# Side-chain changes in an antibody Fv modelled against the Sog VWFC domain

The target was the VWFC domain of the dorsal-ventral patterning protein Sog from *Drosophila melanogaster*.

Target sequence: TECQFGKVLRELGSTWYADLGPPFGVMYCIKCECVAIPKKRRIVARVQCRNIKNECPPAKCDDPISLPGKCCKTCP

Starting Fv, numbered sequentially along each chain: VH: QITLKESGPTLVKPTQTLTLTCSFSGFSLSGPFLFVGWIRQPPGKALEWLALINSDDDTEHTTSLKTRLTISKDTSKNQVVLTMTNMDPVDTATYYCARTPNFLAAGFHAIAIWGQGTTVTVSS VL: ELVLTQPPSVSAAPGQKVTISCSGSSSNIGSSDVSWYQQLPGTAPKLLIYDDNKRLSGIPDRFSGSKSGTSATLGITGLQTGDEADYYCGTIDISLSTEVFGGGTELTVL

Structure prediction before any mutation:
């Protein structure tokens, strides 16, 4: 009823950004979710991850910046 | 502190089965997106990935060699094993094991931690 | 059979700048993160750049990566004789559901 991601257990329905550990650290454009998947006659918990770069809103400025902890560029 | 080391025969004859072992330390396989896998490089030629495995025994194999490759793990020994059947002289290469986070659906590709490699010669 | 195309060789004098291209398609470079590897003679490959343009810790800032459309570029400035190596790009091809590497580029520092 929980998902394992690395050394961490995640509750069903939780979301997090993929922490790949050294040397990469947290990849803020890779969003993961612990989902319930039907498998035969039972429900299993699975981690699903996706790249969310394409979900970023267009920046409304000429020189958007990347902030620590954010996937999407933002305007100062 | 994270290491991987390849071991196995350095010389095999055509048609024989190659078994290579990757022994690793400083981490354990955990979660569905941490993989250990194998990449080879024939002398003077490009890198070719071969196979990957994670803690759940999810595996991927390069399509061209899928029928010849088996990858498995022994979690109690921190080992991953590659078996390749029907060896041919063209399979002569340096074989590397590596640790990679594999997020195929997220399009992430980066291999930061490689073993030193082991050279396997296939010759009569 | 190579999905990613790199020039077979490039050369430049010490101190100069060189770029190495990696051409692919919308199913690989156009949709997936690009990584770059340096392979010195007789050694395992070493990751330089990941996520298109991020340097791995310890890699000098004279190495840079960029991507435009379906093409990626590794840039090296201030060339040193120690930079003589083979360089590979790598990524995921989503239509093949597999990792792919370029054919490699041999850098010679004259």
């Amino acid at each position: 009823t929980e998902c394992q991601f690395g050394k961490v257990l995640r509750e069903l329905g939780s979301t997090w950004y993929a922490d790949l550990g050294p040397p990469f650290g947290v990849m803020y454009c890779i969003k993961c979710e612990c989902v319930a998947i039907p498998k035969k006659r039972r429900i299993v918990a699975r981690v699903q991850c996706r790249n969310i770069k394409n979900e970023c809103p267009p920046a409304k400025c000429d020189d958007p910046i990347s902030l620590p902890g954010k996937c999407c560029k933002t305007c100062p | 502190q994270i290491t991987l080391k390849e071991s196995g025969p350095t010389l095999v004859k055509p048609t024989q089965t190659l078994t290579l072992t990757c022994s690793f330390s400083g981490f354990s396989l955990s979660g569905p997106f941490l993989f250990v896998g194998w990449i080879r490089q024939p002398p003077g030629k490009a890198l070719e990935w071969l196979a990957l495995i994670n803690s759940d025994d999810d595996t991927e194999h390069t399509t061209s060699l899928k029928t010849r490759l088996t990858i498995s793990k022994d979690t109690s020994k921190n080992q991953v094993v590659l078996t390749m059947t029907n060896m041919d002289p063209v399979d002569t290469a340096t074989y590397y094991c590596a640790r990679t986070p594999n997020f195929l659906a997220a399009g992430f590709h980066a291999i930061a931690i490689w073993g030193q490699g082991t050279t396997v010669t296939v010759s009569s | 059979e190579l999905v990613l195309t790199q020039p077979p060789s490039v050369s430049a004098a010490p101190g100069q700048k060189v770029t190495i291209s990696c051409s692919g398609s919308s199913s690989n470079i156009g949709s997936s993160d690009v990584s770059w590897y340096q392979q010195l003679p007789g050694t395992a490959p070493k990751l330089l750049i990941y996520d298109d343009n991020k340097r791995l810790s310890g890699i000098p800032d004279r190495f840079s990566g960029s991507k435009s459309g379906t093409s990626a570029t590794l840039g090296i400035t201030g060339l040193q004789t120690g930079d003589e190596a083979d360089y590979y790009c790598g990524t995921i091809d989503i239509s093949l559901s597999t990792e792919v590497f370029g054919g490699g580029t041999e850098l010679t520092v004259l």

All structures and effects on binding described here were computed predictions, not measurements.

## Heavy-chain G31Q/F103Y

The candidate carrying heavy-chain G31Q/F103Y ranked about level with the starting design, which remained the baseline. In CDR-H1, Gln31 settled against target Gly6, which glycine had only grazed. In CDR-H3, Phe103 had met target Phe5, Ala18, Leu20, Ile30 and Cys49, whereas the more polar Tyr103 kept only Leu20 and Cys49. Heavy-chain Asp58 gained a salt bridge to target Arg46, so gains and losses may have cancelled.

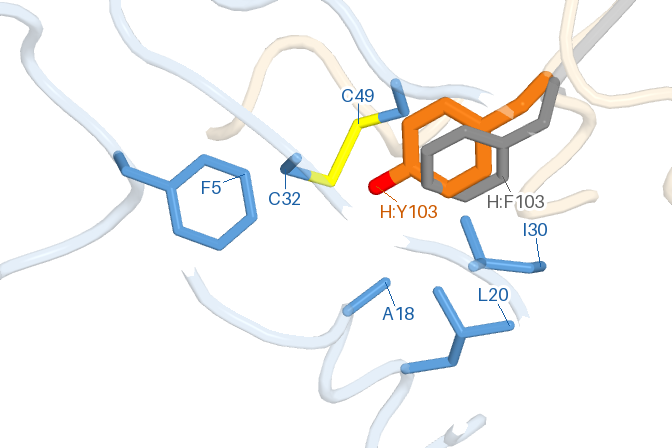
Heavy-chain F103Y, with the old side chain in gray, the new one in orange, and target residues including Phe5, Leu20 and Cys49 in blue. In every panel, a dashed line is a polar contact in that particular model; the text counts only contacts that most of the models share.

## Heavy-chain G31I/A112I

Heavy-chain G31I/A112I made little difference to the ranking and was not kept. Ile31 reached target Phe5 and Gly6, while Ile112 in CDR-H3 retained alanine's contact with target Phe24 but lost Pro23. The pose shifted, and heavy-chain Phe33 exchanged target Phe5 and Val47 for Leu20. The added hydrophobic bulk seemed to redistribute contacts without improving the fit.

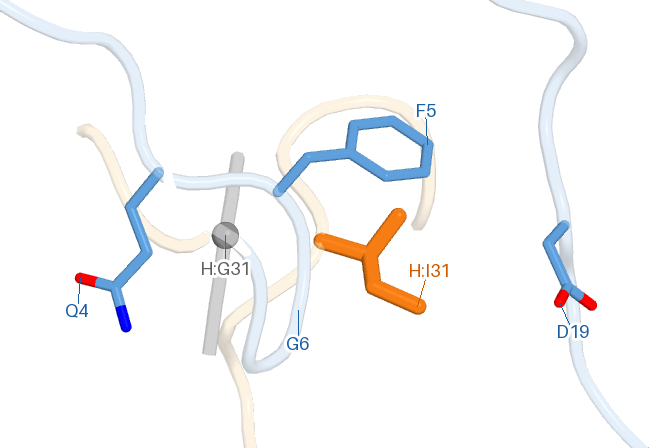
Heavy-chain G31I beside target Gln4, Phe5, Gly6 and Asp19.

## Heavy-chain F103I/A105S

With heavy-chain F103I/A105S, the Fv was expected to be a stronger binder and became the baseline. The smaller Ile103 touched only target Leu20 and Ile30, while heavy-chain Phe33 gained target Leu20 and Cys32 and left Val47. Also in CDR-H3, Ala105 had scarcely reached target Cys49, but the serine hydroxyl hydrogen-bonded to its backbone. The rearranged nonpolar contacts, the new bond or both could have supplied the benefit.

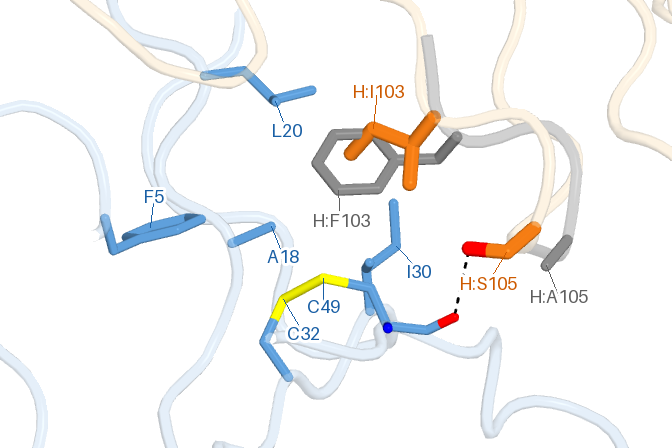
Heavy-chain F103I/A105S near target Leu20, Ile30, Cys32 and Cys49.

## Heavy-chain G31E/F33Y

The ranking hardly moved with heavy-chain G31E/F33Y, and the baseline stood. Glu31 brushed target Phe5, Gly6 and Lys7, where glycine had made no lasting contact. Tyr33 in CDR-H1 preserved the contacts with target Phe5, Ala18 and Leu20 and hydrogen-bonded to the Asp19 backbone, but gave up Cys32 and Cys49. The extra hydroxyl appeared to be tolerated as a roughly even exchange.

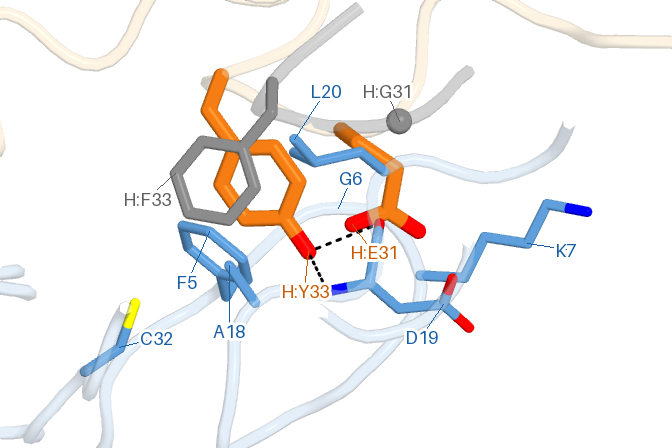
Heavy-chain G31E/F33Y with target Phe5, Gly6, Lys7, Asp19 and Leu20.

## Heavy-chain F33I/F108I

Heavy-chain F33I/F108I ranked worse and was discarded. Ile33 held target Phe5 and Leu20 but no longer reached Ala18, Cys32 or Cys49. In CDR-H3, Phe108 had spanned target Leu20, Phe24, Met27 and Ile30, of which Ile108 kept only Ile30. Heavy-chain Ile103 also lost its partners. Hydrophobicity alone seemed insufficient, probably because short, branched side chains could not cover the same surface as the rings.

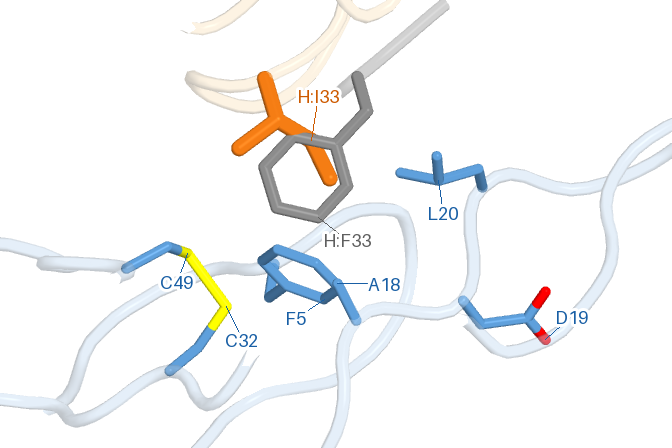
Heavy-chain F33I among target Phe5, Ala18, Leu20, Cys32 and Cys49.

## Heavy-chain F33D/R99I

A far weaker binder was expected from heavy-chain F33D/R99I, which was rejected. The complex could not be modelled reliably, so any explanation rested on the old contacts. Aspartate put a charge where Phe33 had lain against nonpolar target residues, a setting in which shedding water is costly. In CDR-H3, an isoleucine side chain could not reproduce the hydrogen bond from Arg99 to the backbone of target Pro22.

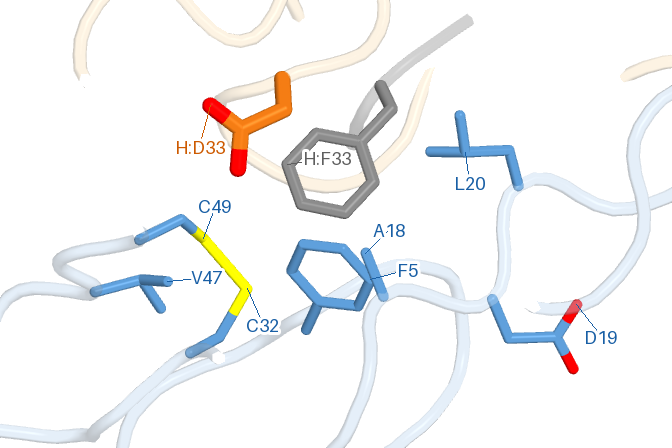
Heavy-chain F33D, shown with target Phe5, Ala18, Leu20, Cys32 and Cys49.

## Heavy-chain A112D and light-chain E99D

Combining heavy-chain A112D with light-chain E99D left the ranking essentially unchanged, and neither was retained. Asp112 stayed against target Phe24 but lost Pro23, and light-chain Leu47 parted from target Phe24. Light-chain position 99, in CDR-L3, had no consistent target partner with either acidic residue, so shortening it plausibly mattered little.

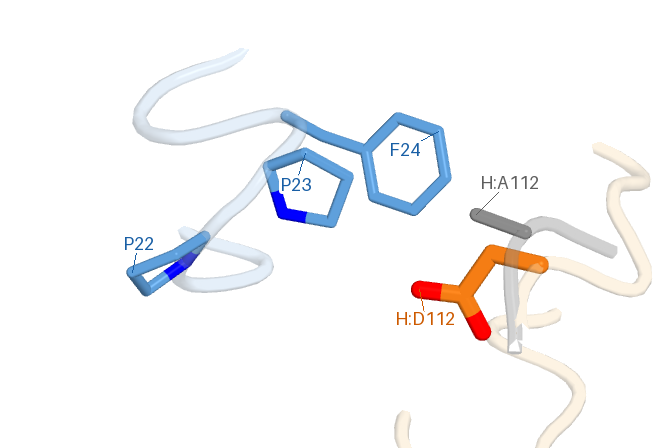
Heavy-chain A112D next to target Pro22, Pro23 and Phe24.

## Heavy-chain P32Y/R99W

The heavy-chain P32Y/R99W candidate ranked worse and was set aside. Pro32 in CDR-H1 had contacted only target Phe5; Tyr32 added Gly6, Asp19 and Leu20, with hydrogen bonds to their backbones. However, Trp99 lost arginine's bond to target Pro22 and merely skimmed Leu20 and Phe24, while heavy-chain Phe33 came away from target Leu20, Cys32 and Cys49. The new interactions apparently did not repay the loss of established ones.

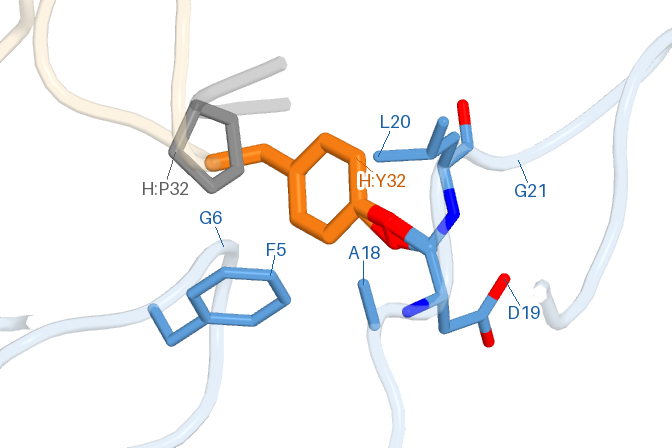
Heavy-chain P32Y alongside target Phe5, Gly6, Asp19 and Leu20.

## Heavy-chain P32L/P101F

Heavy-chain P32L/P101F ranked better, and both changes entered the baseline. Leu32 lay against target Val47, whereas proline had met Phe5. Phe101 in CDR-H3 kept proline's partners, target Leu20 and Phe24, and light-chain Asp51 regained contact with target Met27. Larger nonpolar side chains may have fitted this surface more closely, or removing the prolines may have relaxed the loops; the separate contributions were unresolved.

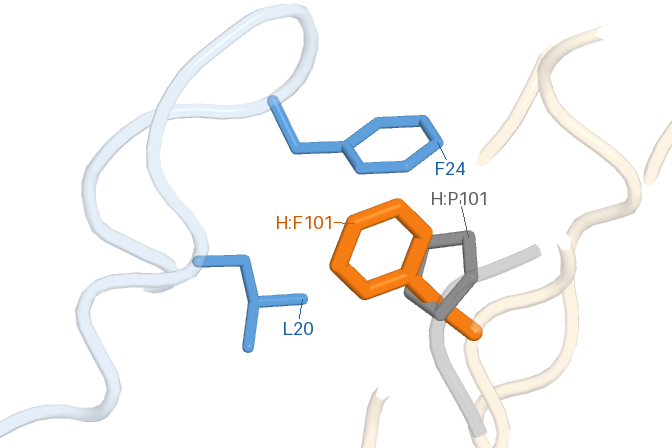
Heavy-chain P101F with target Leu20 and Phe24.

## Heavy-chain G31E/A112D

No clear change in rank followed heavy-chain G31E/A112D, so the baseline was kept. Glu31 made fuller contact with target Gly6 than glycine had, and Asp112 met target Pro23 and Phe24 just as alanine did. Neither carboxylate formed a salt bridge, consistent with charges that were accommodated but contributed little.

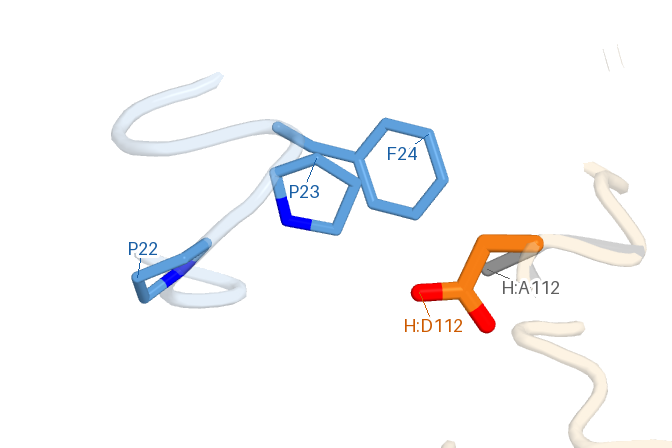
Heavy-chain A112D beside the target loop residues Pro22, Pro23 and Phe24.

## Heavy-chain F101T/F108W

Heavy-chain F101T/F108W was expected to bind about as well as the baseline and was not adopted. Thr101 still touched target Leu20 and Phe24, and Trp108 covered Leu20, Phe24, Met27 and Ile30 as phenylalanine had. The light chain gained hydrogen bonds to target Asn51 and Lys53, while heavy-chain Ile103 lost target Ile30. In this pairing, a ring seemed dispensable at position 101 and a larger one acceptable at 108.

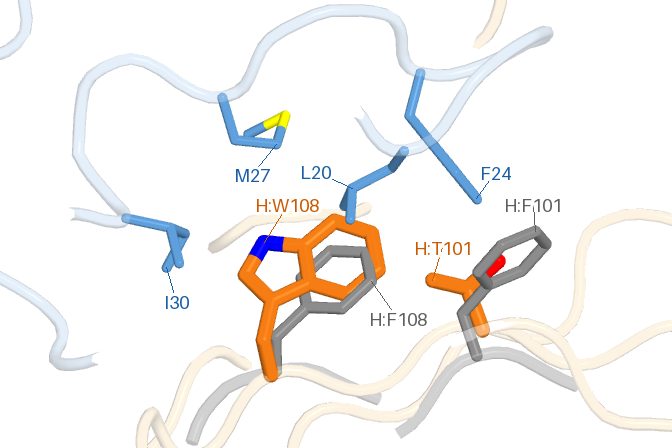
Heavy-chain F101T/F108W near target Leu20, Phe24, Met27 and Ile30.

## Heavy-chain G31N/A106F

The candidate with heavy-chain G31N/A106F ranked far worse and was dropped. No dependable binding arrangement emerged. Ala106 in CDR-H3 had nestled against target Ile30, Arg50 and Asn51, with a backbone hydrogen bond to Asn51, whereas Gly31 had only brushed target Gly6. Because position 31 had accepted several other residues, crowding by Phe106 was the likelier cause, although it was not tested alone.

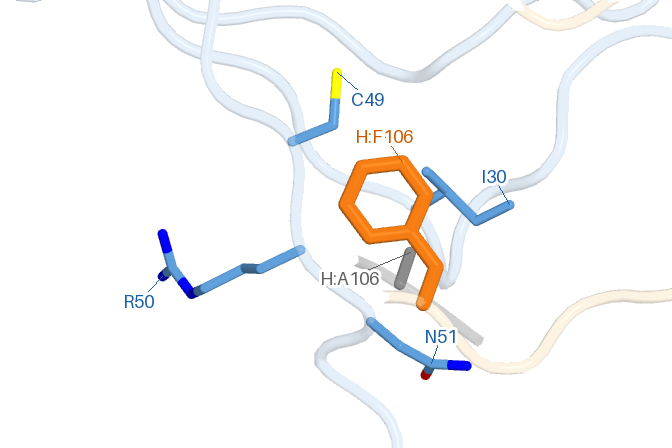
Heavy-chain A106F, shown with target Ile30, Cys49, Arg50 and Asn51.

## Heavy-chain L104E/A112D

Heavy-chain L104E/A112D was expected to be a slightly stronger binder and was carried forward as the baseline. Neither leucine nor glutamate at CDR-H3 position 104 engaged the target consistently, and Asp112 preserved alanine's contacts with target Pro23 and Phe24. The contacts did not explain this small gain, and A112D had brought no clear benefit in its earlier pairings.

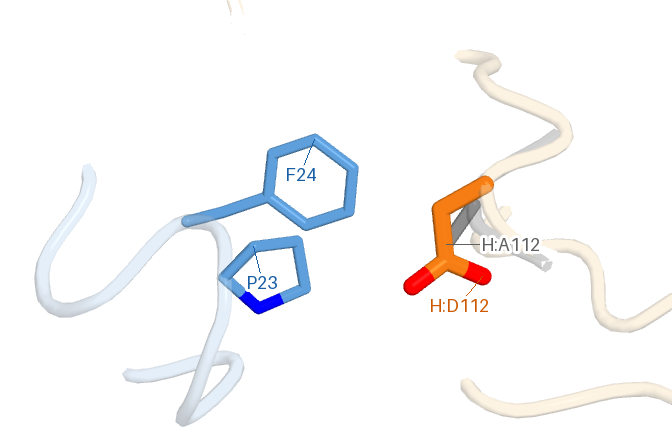
Heavy-chain A112D with target Pro23 and Phe24.

## Heavy-chain F33Y and light-chain N53D

Heavy-chain F33Y with light-chain N53D ranked on a par with the baseline and did not replace it. Tyr33 kept target Phe5 and Cys49, lost Leu20 and hydrogen-bonded to the Val47 backbone. In CDR-L2, Asp53 formed a salt bridge with target Lys73, where asparagine had lacked a regular partner. Such polar bonds compete with hydration, which may have limited their value.

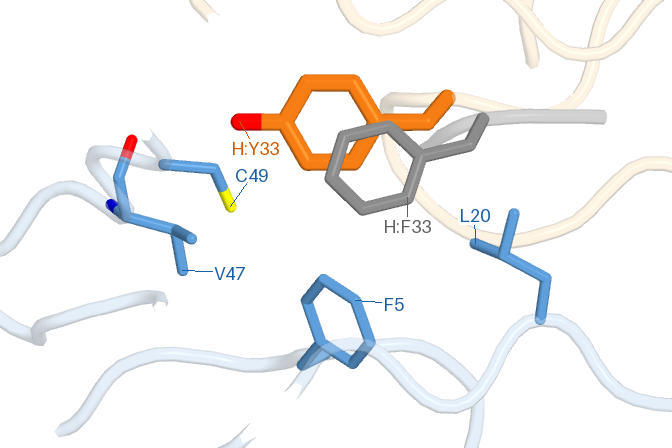
Heavy-chain F33Y among target Phe5, Leu20, Val47 and Cys49.

## Heavy-chain F33K/I103F

With heavy-chain F33K/I103F, the Fv was expected to be a weaker binder, and the baseline stood. Lys33 maintained none of phenylalanine's contacts with target Phe5, Leu20 and Cys49, although heavy-chain Leu32 picked up Phe5, Gly6 and Leu20. Phe103 kept target Ile30 and exchanged Leu20 for Cys49, while heavy-chain Ala106 lost target Arg50 and Asn51. Together with the earlier aspartate candidate, this suggested that neither charge suited position 33.

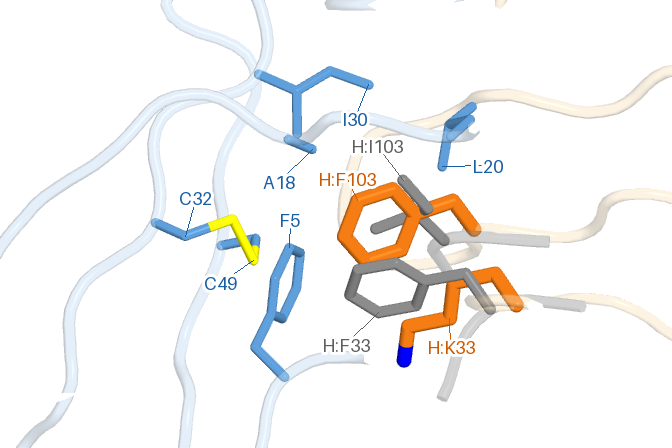
Heavy-chain F33K/I103F near target Phe5, Leu20, Ile30 and Cys49.

## Heavy-chain S105Y/F108M

Heavy-chain S105Y/F108M ranked worse and was not kept. Tyr105 only grazed target Cys49, forfeiting serine's hydrogen bond, and neighbouring heavy-chain Ala106 lost target Ile30 and Asn51 while gaining Cys49. Met108 still reached target Leu20, Phe24, Met27 and Ile30. The contacts pointed toward disruption around position 105, though flexible methionine may also have been a poorer fit than a ring.

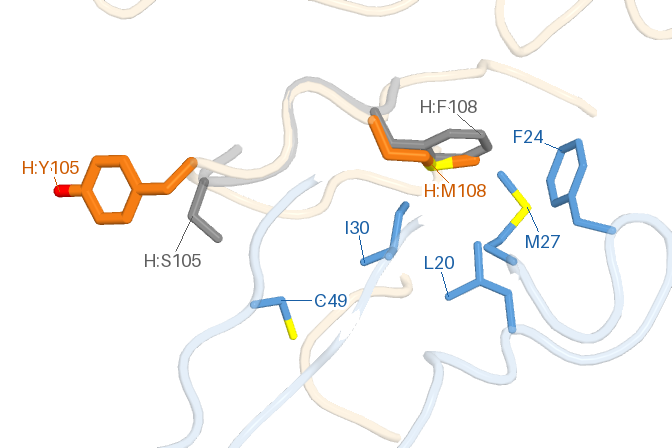
Heavy-chain S105Y/F108M with target Leu20, Phe24, Met27, Ile30 and Cys49.

## Heavy-chain S105A/F108Q

The heavy-chain S105A/F108Q candidate was expected to be a far weaker binder and was rejected. Its placement on the target was too uncertain to assign contacts. Alanine removed the hydroxyl that had bonded to target Cys49, and glutamine put a polar amide where Phe108 had covered a hydrophobic patch. Since the starting design had docked with Ala105, Gln108 or the combination seemed the more probable cause.

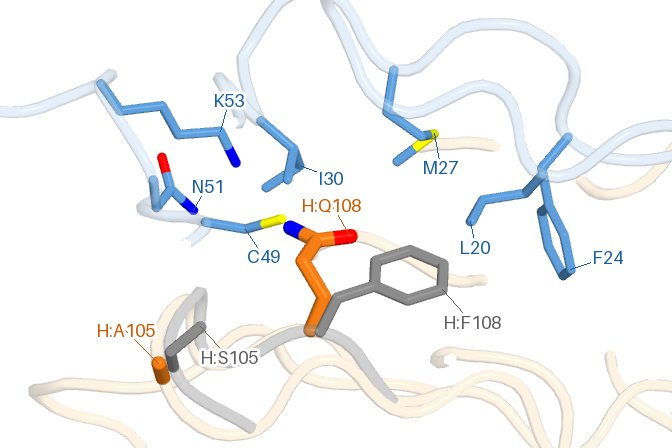
Heavy-chain S105A/F108Q, shown with target Leu20, Phe24, Met27, Ile30 and Cys49.

## Heavy-chain P32L/P101F/F103I/L104E/A105S/A112D

The best design overall combined heavy-chain F103I/A105S, P32L/P101F and L104E/A112D with an unchanged light chain. It ranked far better than the starting design, and its interface was predicted with moderate confidence.

Final Fv: VH: QITLKESGPTLVKPTQTLTLTCSFSGFSLSGLFLFVGWIRQPPGKALEWLALINSDDDTEHTTSLKTRLTISKDTSKNQVVLTMTNMDPVDTATYYCARTFNIESAGFHAIDIWGQGTTVTVSS VL: ELVLTQPPSVSAAPGQKVTISCSGSSSNIGSSDVSWYQQLPGTAPKLLIYDDNKRLSGIPDRFSGSKSGTSATLGITGLQTGDEADYYCGTIDISLSTEVFGGGTELTVL

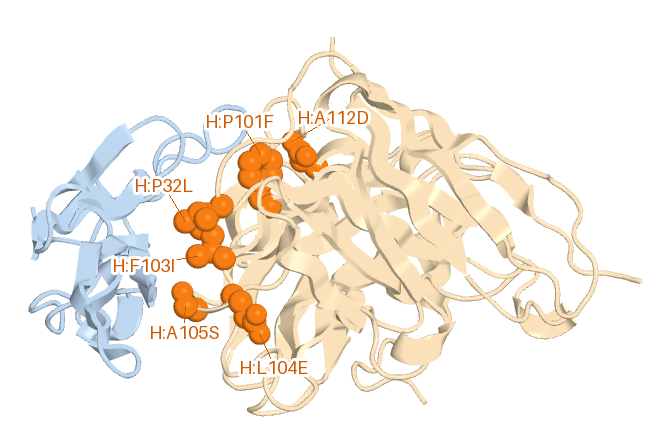
The whole final complex, with the target in pale blue, the binder in pale orange and the side chains that differ from the start as orange spheres.

The predictions favored broad nonpolar coverage by the heavy chain. This meant an aromatic residue at position 33 (phenylalanine or tyrosine) near target Phe5, and another at 108 (phenylalanine or tryptophan) across target Leu20, Phe24, Met27 and Ile30. Around these, heavy-chain Leu32 met target Val47, Ile103 met Leu20 and Ile30, and phenylalanine or threonine at 101 met Leu20 and Phe24.

The favored designs also kept small residues beside the target strand from Cys49 to Asn51: heavy-chain Ser105 for its hydrogen bond and Ala106 for its close approach. Heavy-chain Arg99 bonded to the target Pro22 backbone, and light-chain Asp33, Asp51 and Asp52 formed salt bridges with target Lys53. Light-chain Leu47, Tyr50 and Leu56 helped cover target Pro23 and Phe24. Heavy-chain positions 31 and 112 accepted varied side chains.

Because changes came in pairs, these preferences remained inferences. Within that limit, the predictions favored a heavy chain that avoided charge at 33, short branched replacements at 33 and 108, a polar amide at 108, bulky rings at 105 or 106, and the loss of Arg99.